Fitting a minibinder to ribonuclease H

How does a small helical protein grip a surface where greasy side chains, charges and exposed backbone lie side by side? This patch of strands and loops on Chitinophaga ribonuclease H poses that problem: covering hydrophobic groups is favorable, but polar groups stripped of water need new partners.

The target sequence: MINTAAIYTDGSCHPQSGQGAWVAIILTDGGKVVLSGSVQDTTHNRMELSAVIEGIKYVQNNFKDIQHLHIYADSQYVTGLMERQYKLSHANFITSKGTIIRNADMVQELYRLGAQIQLIFTKVKAHQKQGMHINYNIDADKLVRKIMREELRKRAF

The starting 94-residue minibinder: NEDKISEEKKEKLRKVAEELFVPALSKEEIDRLAKSMNPEEVQKVVNRLESKFFSLVRKKGIKVPKSQEGQIYLVMLNSLYRFLEEFAEEKKKQ

Computed backbone of the complex, before any changes:
């Protein structure tokens, strides 16, 4: 039996404090699971990557029969990394100026995970009249914002 | 477990999905997807099929509670991949 899972991700970072949060909403035959985390001294793009990476790891660790993994992210950075996988891998993750690309550790981990399970990325559009799956990215955004408010409040005390 | 779907309902949904794919996909689309599984083409086809699938499910009188929309969507995705795999196996016999 071919099994598919879907992951809806969001990430956020408060640039002044470096406080970040990420959310992954995971759909499998077993139901819906929500993962989240908060991270200090991070960036927005690292939180977007974290949501995706942690979501993929959860699926792989908990479901052995998933052959196709659909990932819905409102992140041009993340979807762009998948489009550039061939180029970045052949350049050994080094820029034309001879420096290592930003977030190389996480980018390499994402590509390693994608070699083990087929990843199908969809960039979430701001609004689709038919967009039933976009509702979970809305839920992910709401939860990320809630986590950020809670974490920033703790830092003020 | 309000988002979970009984095996009986899943089987009904699989049959709806099978009914959808034959008229909704051209032979050219099926052939390309079965051979290459290009992620951009998969994404476009899935987006087009999603609304048609949910419309047909409702037309057949199958309830679509908001809590179950994700699980119903997964049944469509699993059914699509099975359909493409079966098409690819039949092509190898030719």
């Amino acid at each position: 039996m071919i099994n598919t899972a879907a992951i809806y991700t969001d990430g956020s970072c408060h640039p002044q404090s470096g406080q970040g949060a990420w959310v992954a909403i995971i759909l499998t035959d077993g139901g819906k699971v929500v993962l989240s985390g908060s991270v200090q001294d991070t960036t927005h793009n690292r939180m977007e990557l974290s949501a995706v990476i942690e979501g993929i790891k959860y699926v792989q660790n908990n479901f052995k029969d998933i052959q196709h993994l659909h990932i819905y992210a409102d992140s041009q950075y993340v979807t762009g990394l998948m489009e550039r996988q061939y180029k970045l891998s052949h350049a050994n993750f080094i820029t034309s100026k001879g420096t290592i690309i930003r977030n190389a550790d996480m980018v390499q981990e994402l590509y390693r995970l994608g070699a083990q399970i087929q990843l199908i990325f969809t960039k979430v559009k701001a609004h689709q009249k038919q967009g039933m799956h976009i509702n979970y990215n809305i839920d992910a955004d709401k939860l990320v914002r809630k986590i950020m408010r809670e974490e920033l409040r703790k830092r003020a005390f | 477990n309000e988002d979970k779907i009984s095996e009986e309902k899943k089987e009904k949904l699989r049959k709806v999905a099978e009914e959808l794919f034959v008229p909704a996909l051209s032979k050219e689309e099926i052939d390309r997807l079965a051979k290459s599984m290009n992620p951009e083409e998969v994404q476009k086809v899935v987006n087009r099929l999603e609304s048609k699938f949910f419309s047909l499910v409702r037309k057949k009188g199958i309830k679509v509670p908001k809590s179950q929309e994700g699980q119903i969507y997964l049944v469509m995705l699993n059914s699509l991949y099975r359909f493409l795999e079966e098409f690819a196996e039949e092509k190898k016999k030719q």

The binder's fourth helix supplies most of the initial interface, with Leu74 against target Leu27, Asn78 hydrogen-bonded to target Thr4, and Tyr81 and Glu85 on target Ile2. All structures and outcomes here come from computational prediction, with nothing measured in a lab. Each mutant is built from the best design so far, the incumbent, and compared with it.

What do Lys10Arg and Gln43Leu do together? Computed binding goes up, making this the incumbent. In the first helix, Lys10 only grazes target Asp29, whereas Arg10 forms a salt bridge with it and rests against target Gly30. In the third helix, Leu43 meets target His70 in place of Thr122. The charge pairing plausibly helps, though either substitution could be responsible.

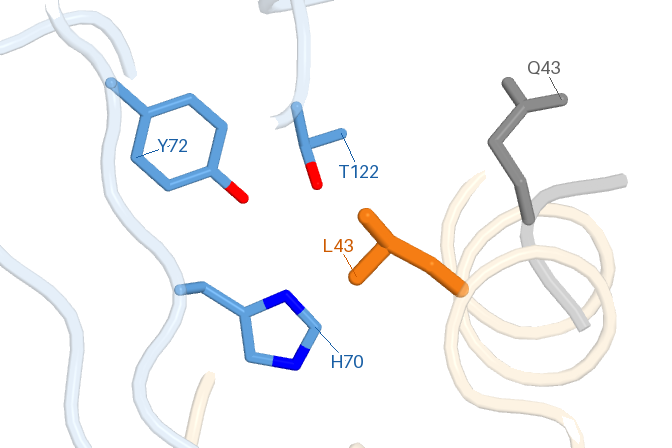
Gln43Leu near target His70, Tyr72 and Thr122, with the old binder overlaid on the new pose, the old side chain gray, the new orange and target residues blue. The close-ups each come from a single predicted structure, whose polar contacts are dashed; the discussion ignores those that don't recur across predictions.

How do Asn78Tyr and Arg82Met fare? They bring a large predicted loss. Asn78 hydrogen-bonds to target Thr4 and Asp29, and Arg82 lies against target Met1, but the mutant cannot be placed reliably. A bulky ring may not fit where the small amide sits.

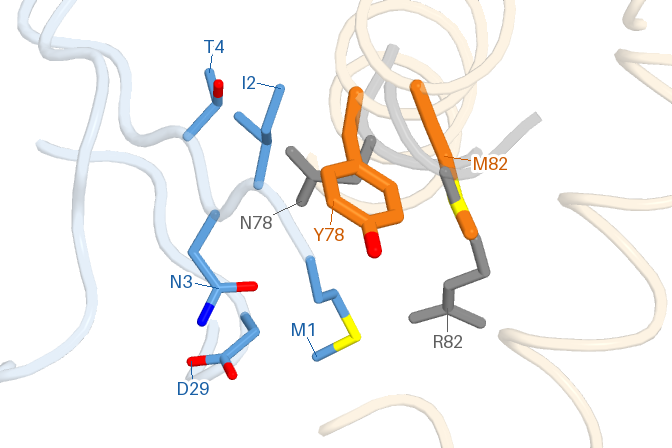
Asn78Tyr and Arg82Met beside target Met1, Ile2, Asn3, Thr4 and Asp29.

What about Glu50Leu with Glu85Asp? This mutant scores far below the incumbent. Leu50 still touches target Met132, but Asp85 gives up the glutamate's contacts with target Met1 and Ile2, including a hydrogen bond to the latter's backbone. Aspartate, one carbon shorter, may simply fail to reach.

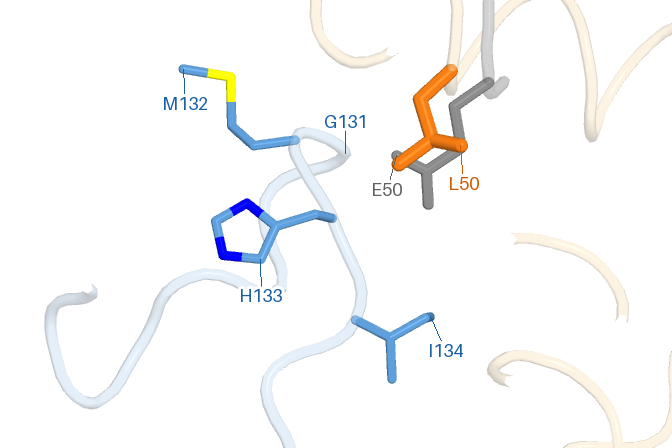
Glu50Leu beside target Gly131, Met132, His133 and Ile134.

What follows from Arg10Lys and Gln71Asn? Computed binding goes down. Lys10 keeps the salt bridge but leaves target Gly30. In the fourth helix, Asn71 trades packing against target Leu27, Asp29 and Gly31 for hydrogen bonds to the backbone of Thr28 and Gly31. Those bonds apparently do not repay what is lost.

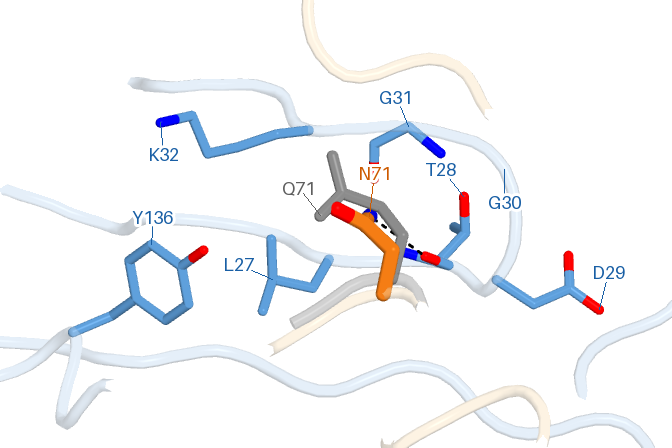
Gln71Asn with target Leu27 through Lys32 and Tyr136.

Where do Asp3Tyr and Tyr73His lead? The mutant is predicted to bind more tightly and becomes the incumbent. Both positions keep their partners: binder loop residue 3 lies against target Lys32, and fourth-helix residue 73 against target Ile134. A ring might cover lysine's hydrocarbon stem better than aspartate does, but the contacts leave the gain unexplained.

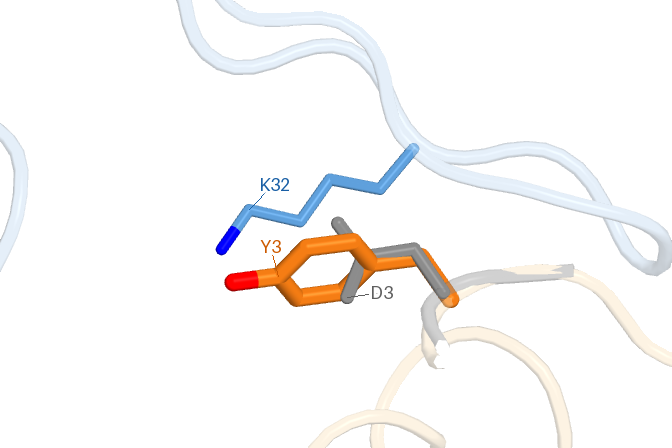
Asp3Tyr next to target Lys32.

How does the design respond to Ser51Glu and Met76Phe? It is predicted to bind more weakly. Ser51 only brushes target Gly131, and neither Met76 nor the new residues hold a steady contact. The binder shifts, however, losing Arg10's packing and a backbone hydrogen bond between its Ile5 and target Gly30, which suggests an indirect cost.

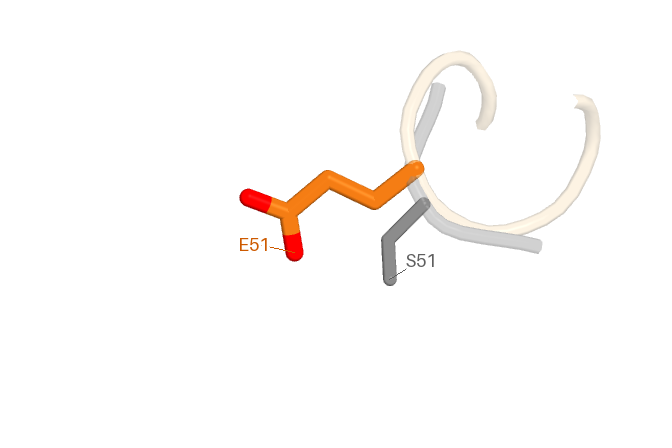
Ser51Glu, with the old binder overlaid on the new pose and no target residue close enough to draw.

What happens with Arg10Ile and Phe54Trp? Computed binding falls steeply. Trp54 reaches target Met132, where phenylalanine only skims Ile134, but Ile10 loses touch with target Asp29 and Gly30, and binder Ile5's backbone bond goes too. A short, uncharged side chain cannot make arginine's salt bridge, a likely part of the loss.

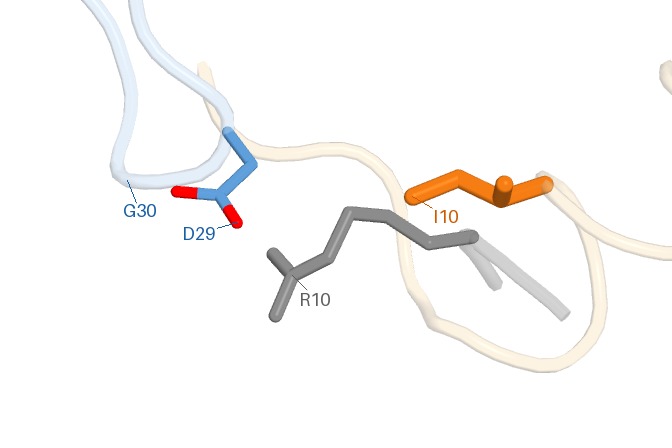
Arg10Ile beside target Asp29 and Gly30.

What comes of Glu50Ser and Ser51Gly? Predicted binding is about the same, so the incumbent stays. Residue 50 moves from target Gly131 to Met132, and residue 51 loses its faint contact. Neither original side chain seems essential.

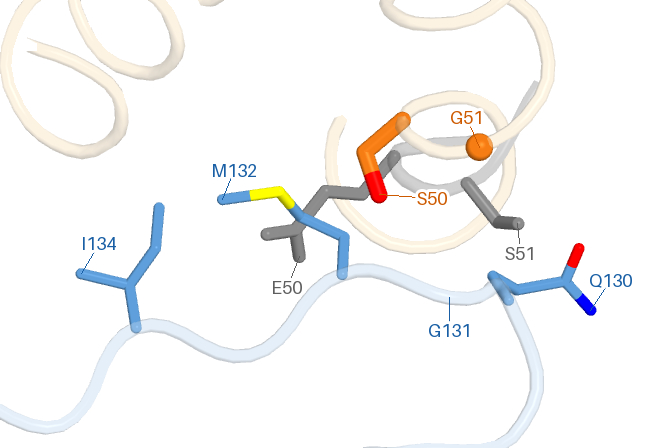
Glu50Ser and Ser51Gly near target Gln130, Gly131, Met132 and Ile134.

And Ser51Gly with Lys66Glu? The mutant scores roughly level with the incumbent and is not kept. Gly51 again lacks a steady partner, and binder loop residue 66 hardly meets target Tyr136 with either charge, suggesting that both positions are peripheral.

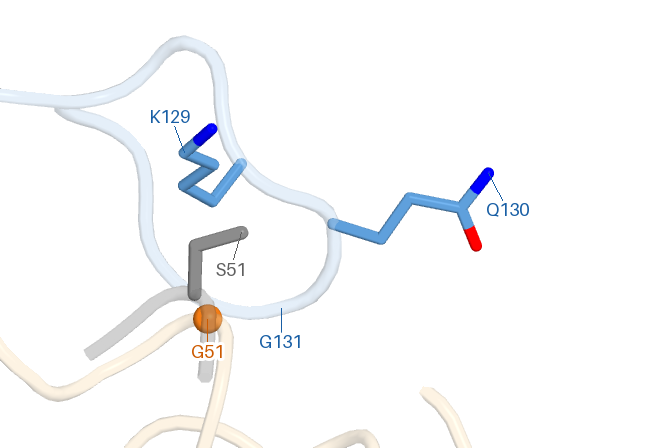
Ser51Gly near target Lys129, Gln130 and Gly131.

What is the effect of Glu50Tyr and Leu74Met? Computed binding holds steady, leaving the incumbent in place. Tyr50 moves onto target Met132 and Ile134, while Met74 keeps leucine's target partners, Ala5, Ala6, Leu27, Thr28 and Asp29, and adds Thr4. One sizeable hydrophobic side chain appears able to replace another.

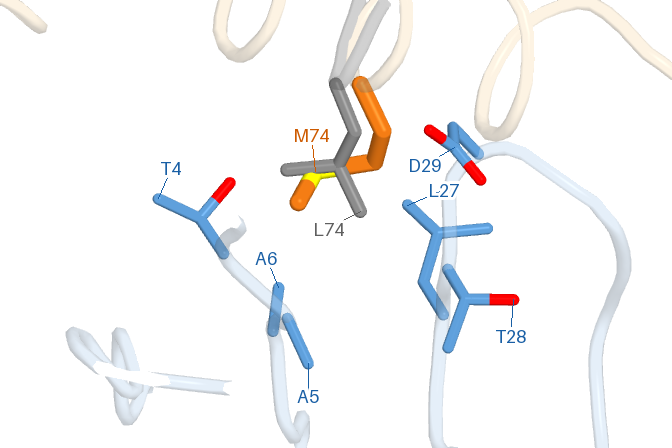
Leu74Met among target Thr4 through Ala6 and Leu27 through Asp29.

How about Arg48Lys and Leu74Ala? The pair is predicted to diminish binding. Residue 48 has no lasting contact in either form, while Ala74 retains only target Asp29. A lone methyl group probably leaves leucine's space underfilled.

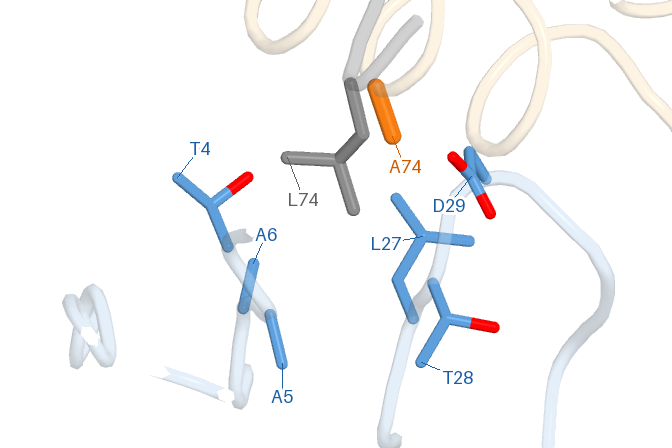
Leu74Ala among target Thr4 through Ala6 and Leu27 through Asp29.

What do Pro39Tyr and Glu50Tyr bring? The answer is a predicted gain, and both are carried forward. In the third helix, Tyr39 keeps proline's contacts with target His68 and Ile120, extends to Thr4 and His70, and hydrogen-bonds to His70. Tyr50 moves from target Gly131 to Met132. Since Glu50Tyr also appears in an earlier neutral pair, Tyr39 is the likelier contributor, its ring and hydroxyl suiting a partly polar patch, though it is not tested alone.

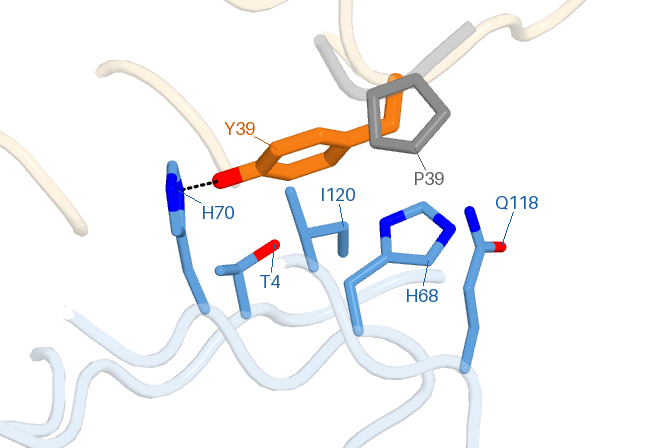
Pro39Tyr with target Thr4, His68, His70, Gln118 and Ile120.

How do Ile5Gly and Glu40Asp compare? They score far below the new incumbent. Gly5 preserves the backbone bond to target Gly30, and Asp40 loses only a glancing contact with target Ile120, though binder Tyr3 loses a hydrogen bond to target Lys32. These changes hardly explain so large a drop; glycine may make the binder's loop too flexible.

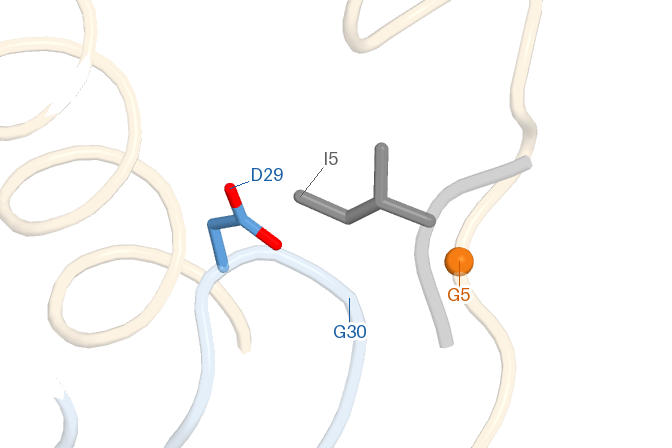
Ile5Gly beside target Asp29 and Gly30.

What if Ser67Met accompanies Asn78Asp? Computed binding goes down sharply. Binder residue 67 stays marginal. Asp78 still hydrogen-bonds to the target backbone but loses asparagine's bond to target Asp29, and binder Arg10's packing disappears. Aspartate lacks the amide's hydrogen donor, and its charge may repel Asp29.

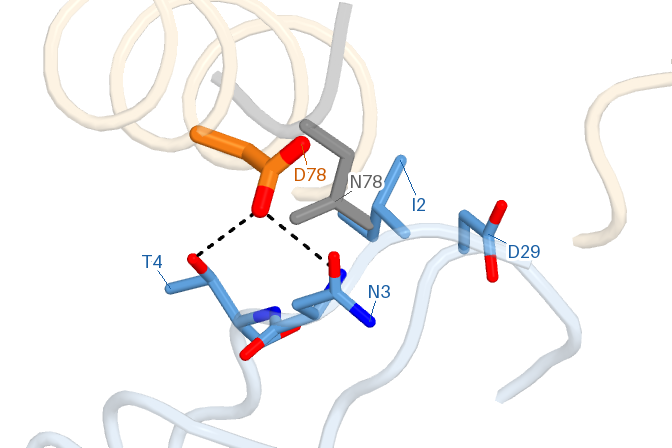
Asn78Asp with target Ile2, Asn3, Thr4 and Asp29.

Where do His73Tyr and Asn78Phe leave the design? It is predicted to bind far more weakly, with no trustworthy pose to inspect. His73 touches target Met132 in the incumbent, but earlier designs accommodate tyrosine there. Suspicion therefore falls on Phe78, whose ring cannot reproduce asparagine's hydrogen bonds.

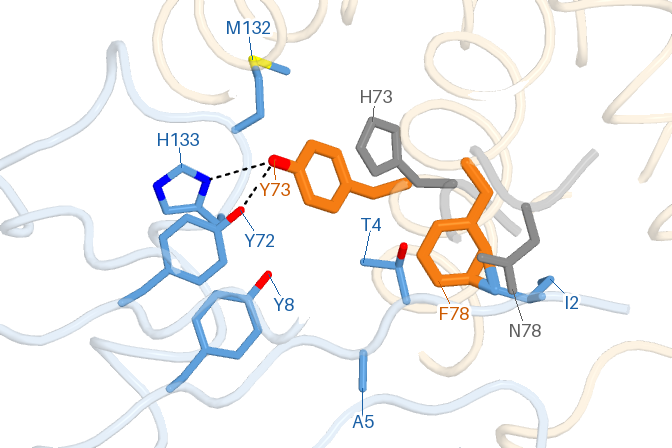
Asn78Phe and His73Tyr with target Ile2, Thr4, Ala5, Tyr8, Tyr72, Met132 and His133.

What results from Gln71Phe and Tyr81Trp? The predicted loss is large. Phe71 keeps target Leu27 and Gly31 but exchanges Asp29 for Lys32. Trp81 keeps target His68, exchanges Ile2 for Asn3 and hydrogen-bonds to target Gln67. Binder Arg10 also loses its salt bridge, so the added bulk may disturb the fit around target Asp29.

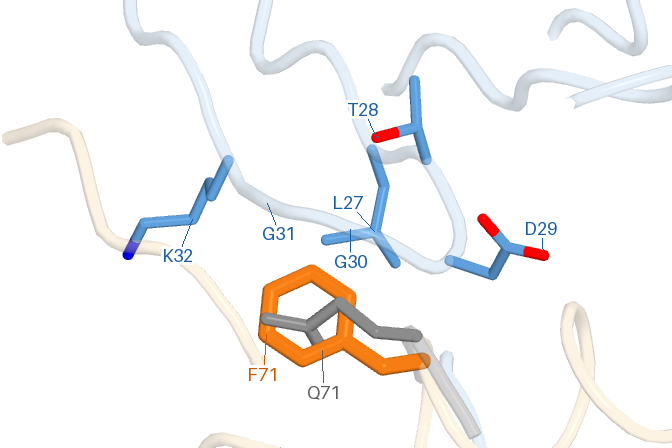
Gln71Phe alongside target Leu27 through Lys32.

How do Tyr39Leu and Asn78Tyr turn out? Computed binding drops a long way, and no reliable arrangement of the complex emerges. Leucine cannot supply Tyr39's hydrogen bond to target His70, and a ring again replaces the amide at binder position 78. Either could contribute.

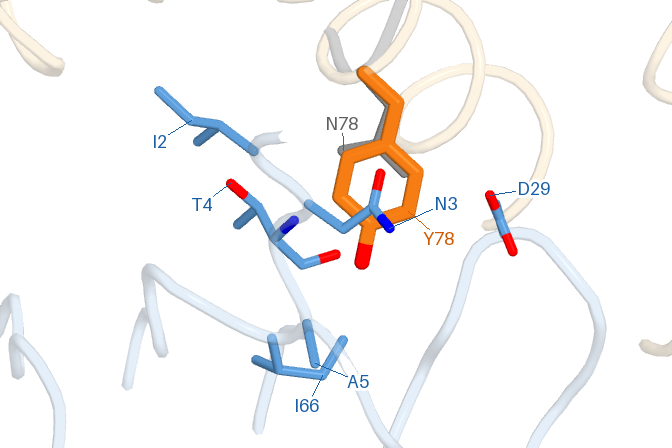
Asn78Tyr overlaid on the earlier design's pose, near target Ile2 through Ala5, Asp29 and Ile66.

The best design overall carries Asp3Tyr, Lys10Arg, Pro39Tyr, Gln43Leu, Glu50Tyr and Tyr73His. It scores far above the start, with a confidently predicted interface.

Its sequence: NEYKISEEKREKLRKVAEELFVPALSKEEIDRLAKSMNYEEVLKVVNRLYSKFFSLVRKKGIKVPKSQEGQIHLVMLNSLYRFLEEFAEEKKKQ

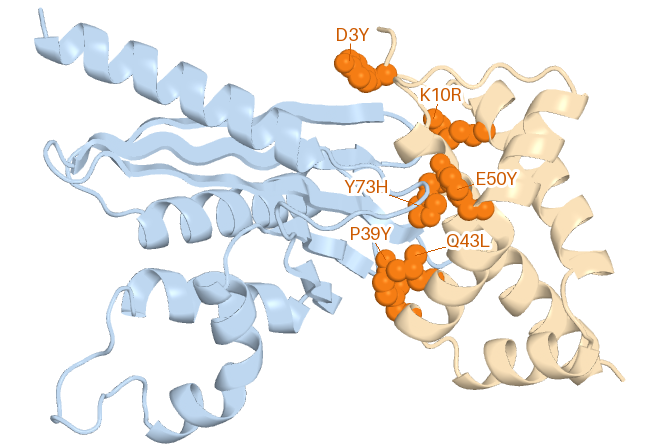
The final complex, with the target pale blue, the binder pale orange and side chains that differ from the start as orange spheres.

The predictions favor a binder that engages both the target's N-terminal segment and its loop around Asp29. On the binder's fourth helix, that means a small, neutral hydrogen-bonding amide at Asn78 and a substantial hydrophobic side chain, leucine or methionine, at 74, supported by Gln71, Tyr81 and the reach of Glu85. Elsewhere they favor Arg10 pairing with target Asp29, Tyr39 spanning target His68 and His70, and a loop carrying Tyr3 and Ile5 beside target Lys32 and Gly30. Binder positions 50 and 66 appear more forgiving.

The predictions disfavor rings or a negative charge at binder position 78, shorter side chains at 10, 74 and 85, glycine at 5, and added bulk at 71 and 81 together. Because the substitutions come in pairs, each preference for a single position remains an inference.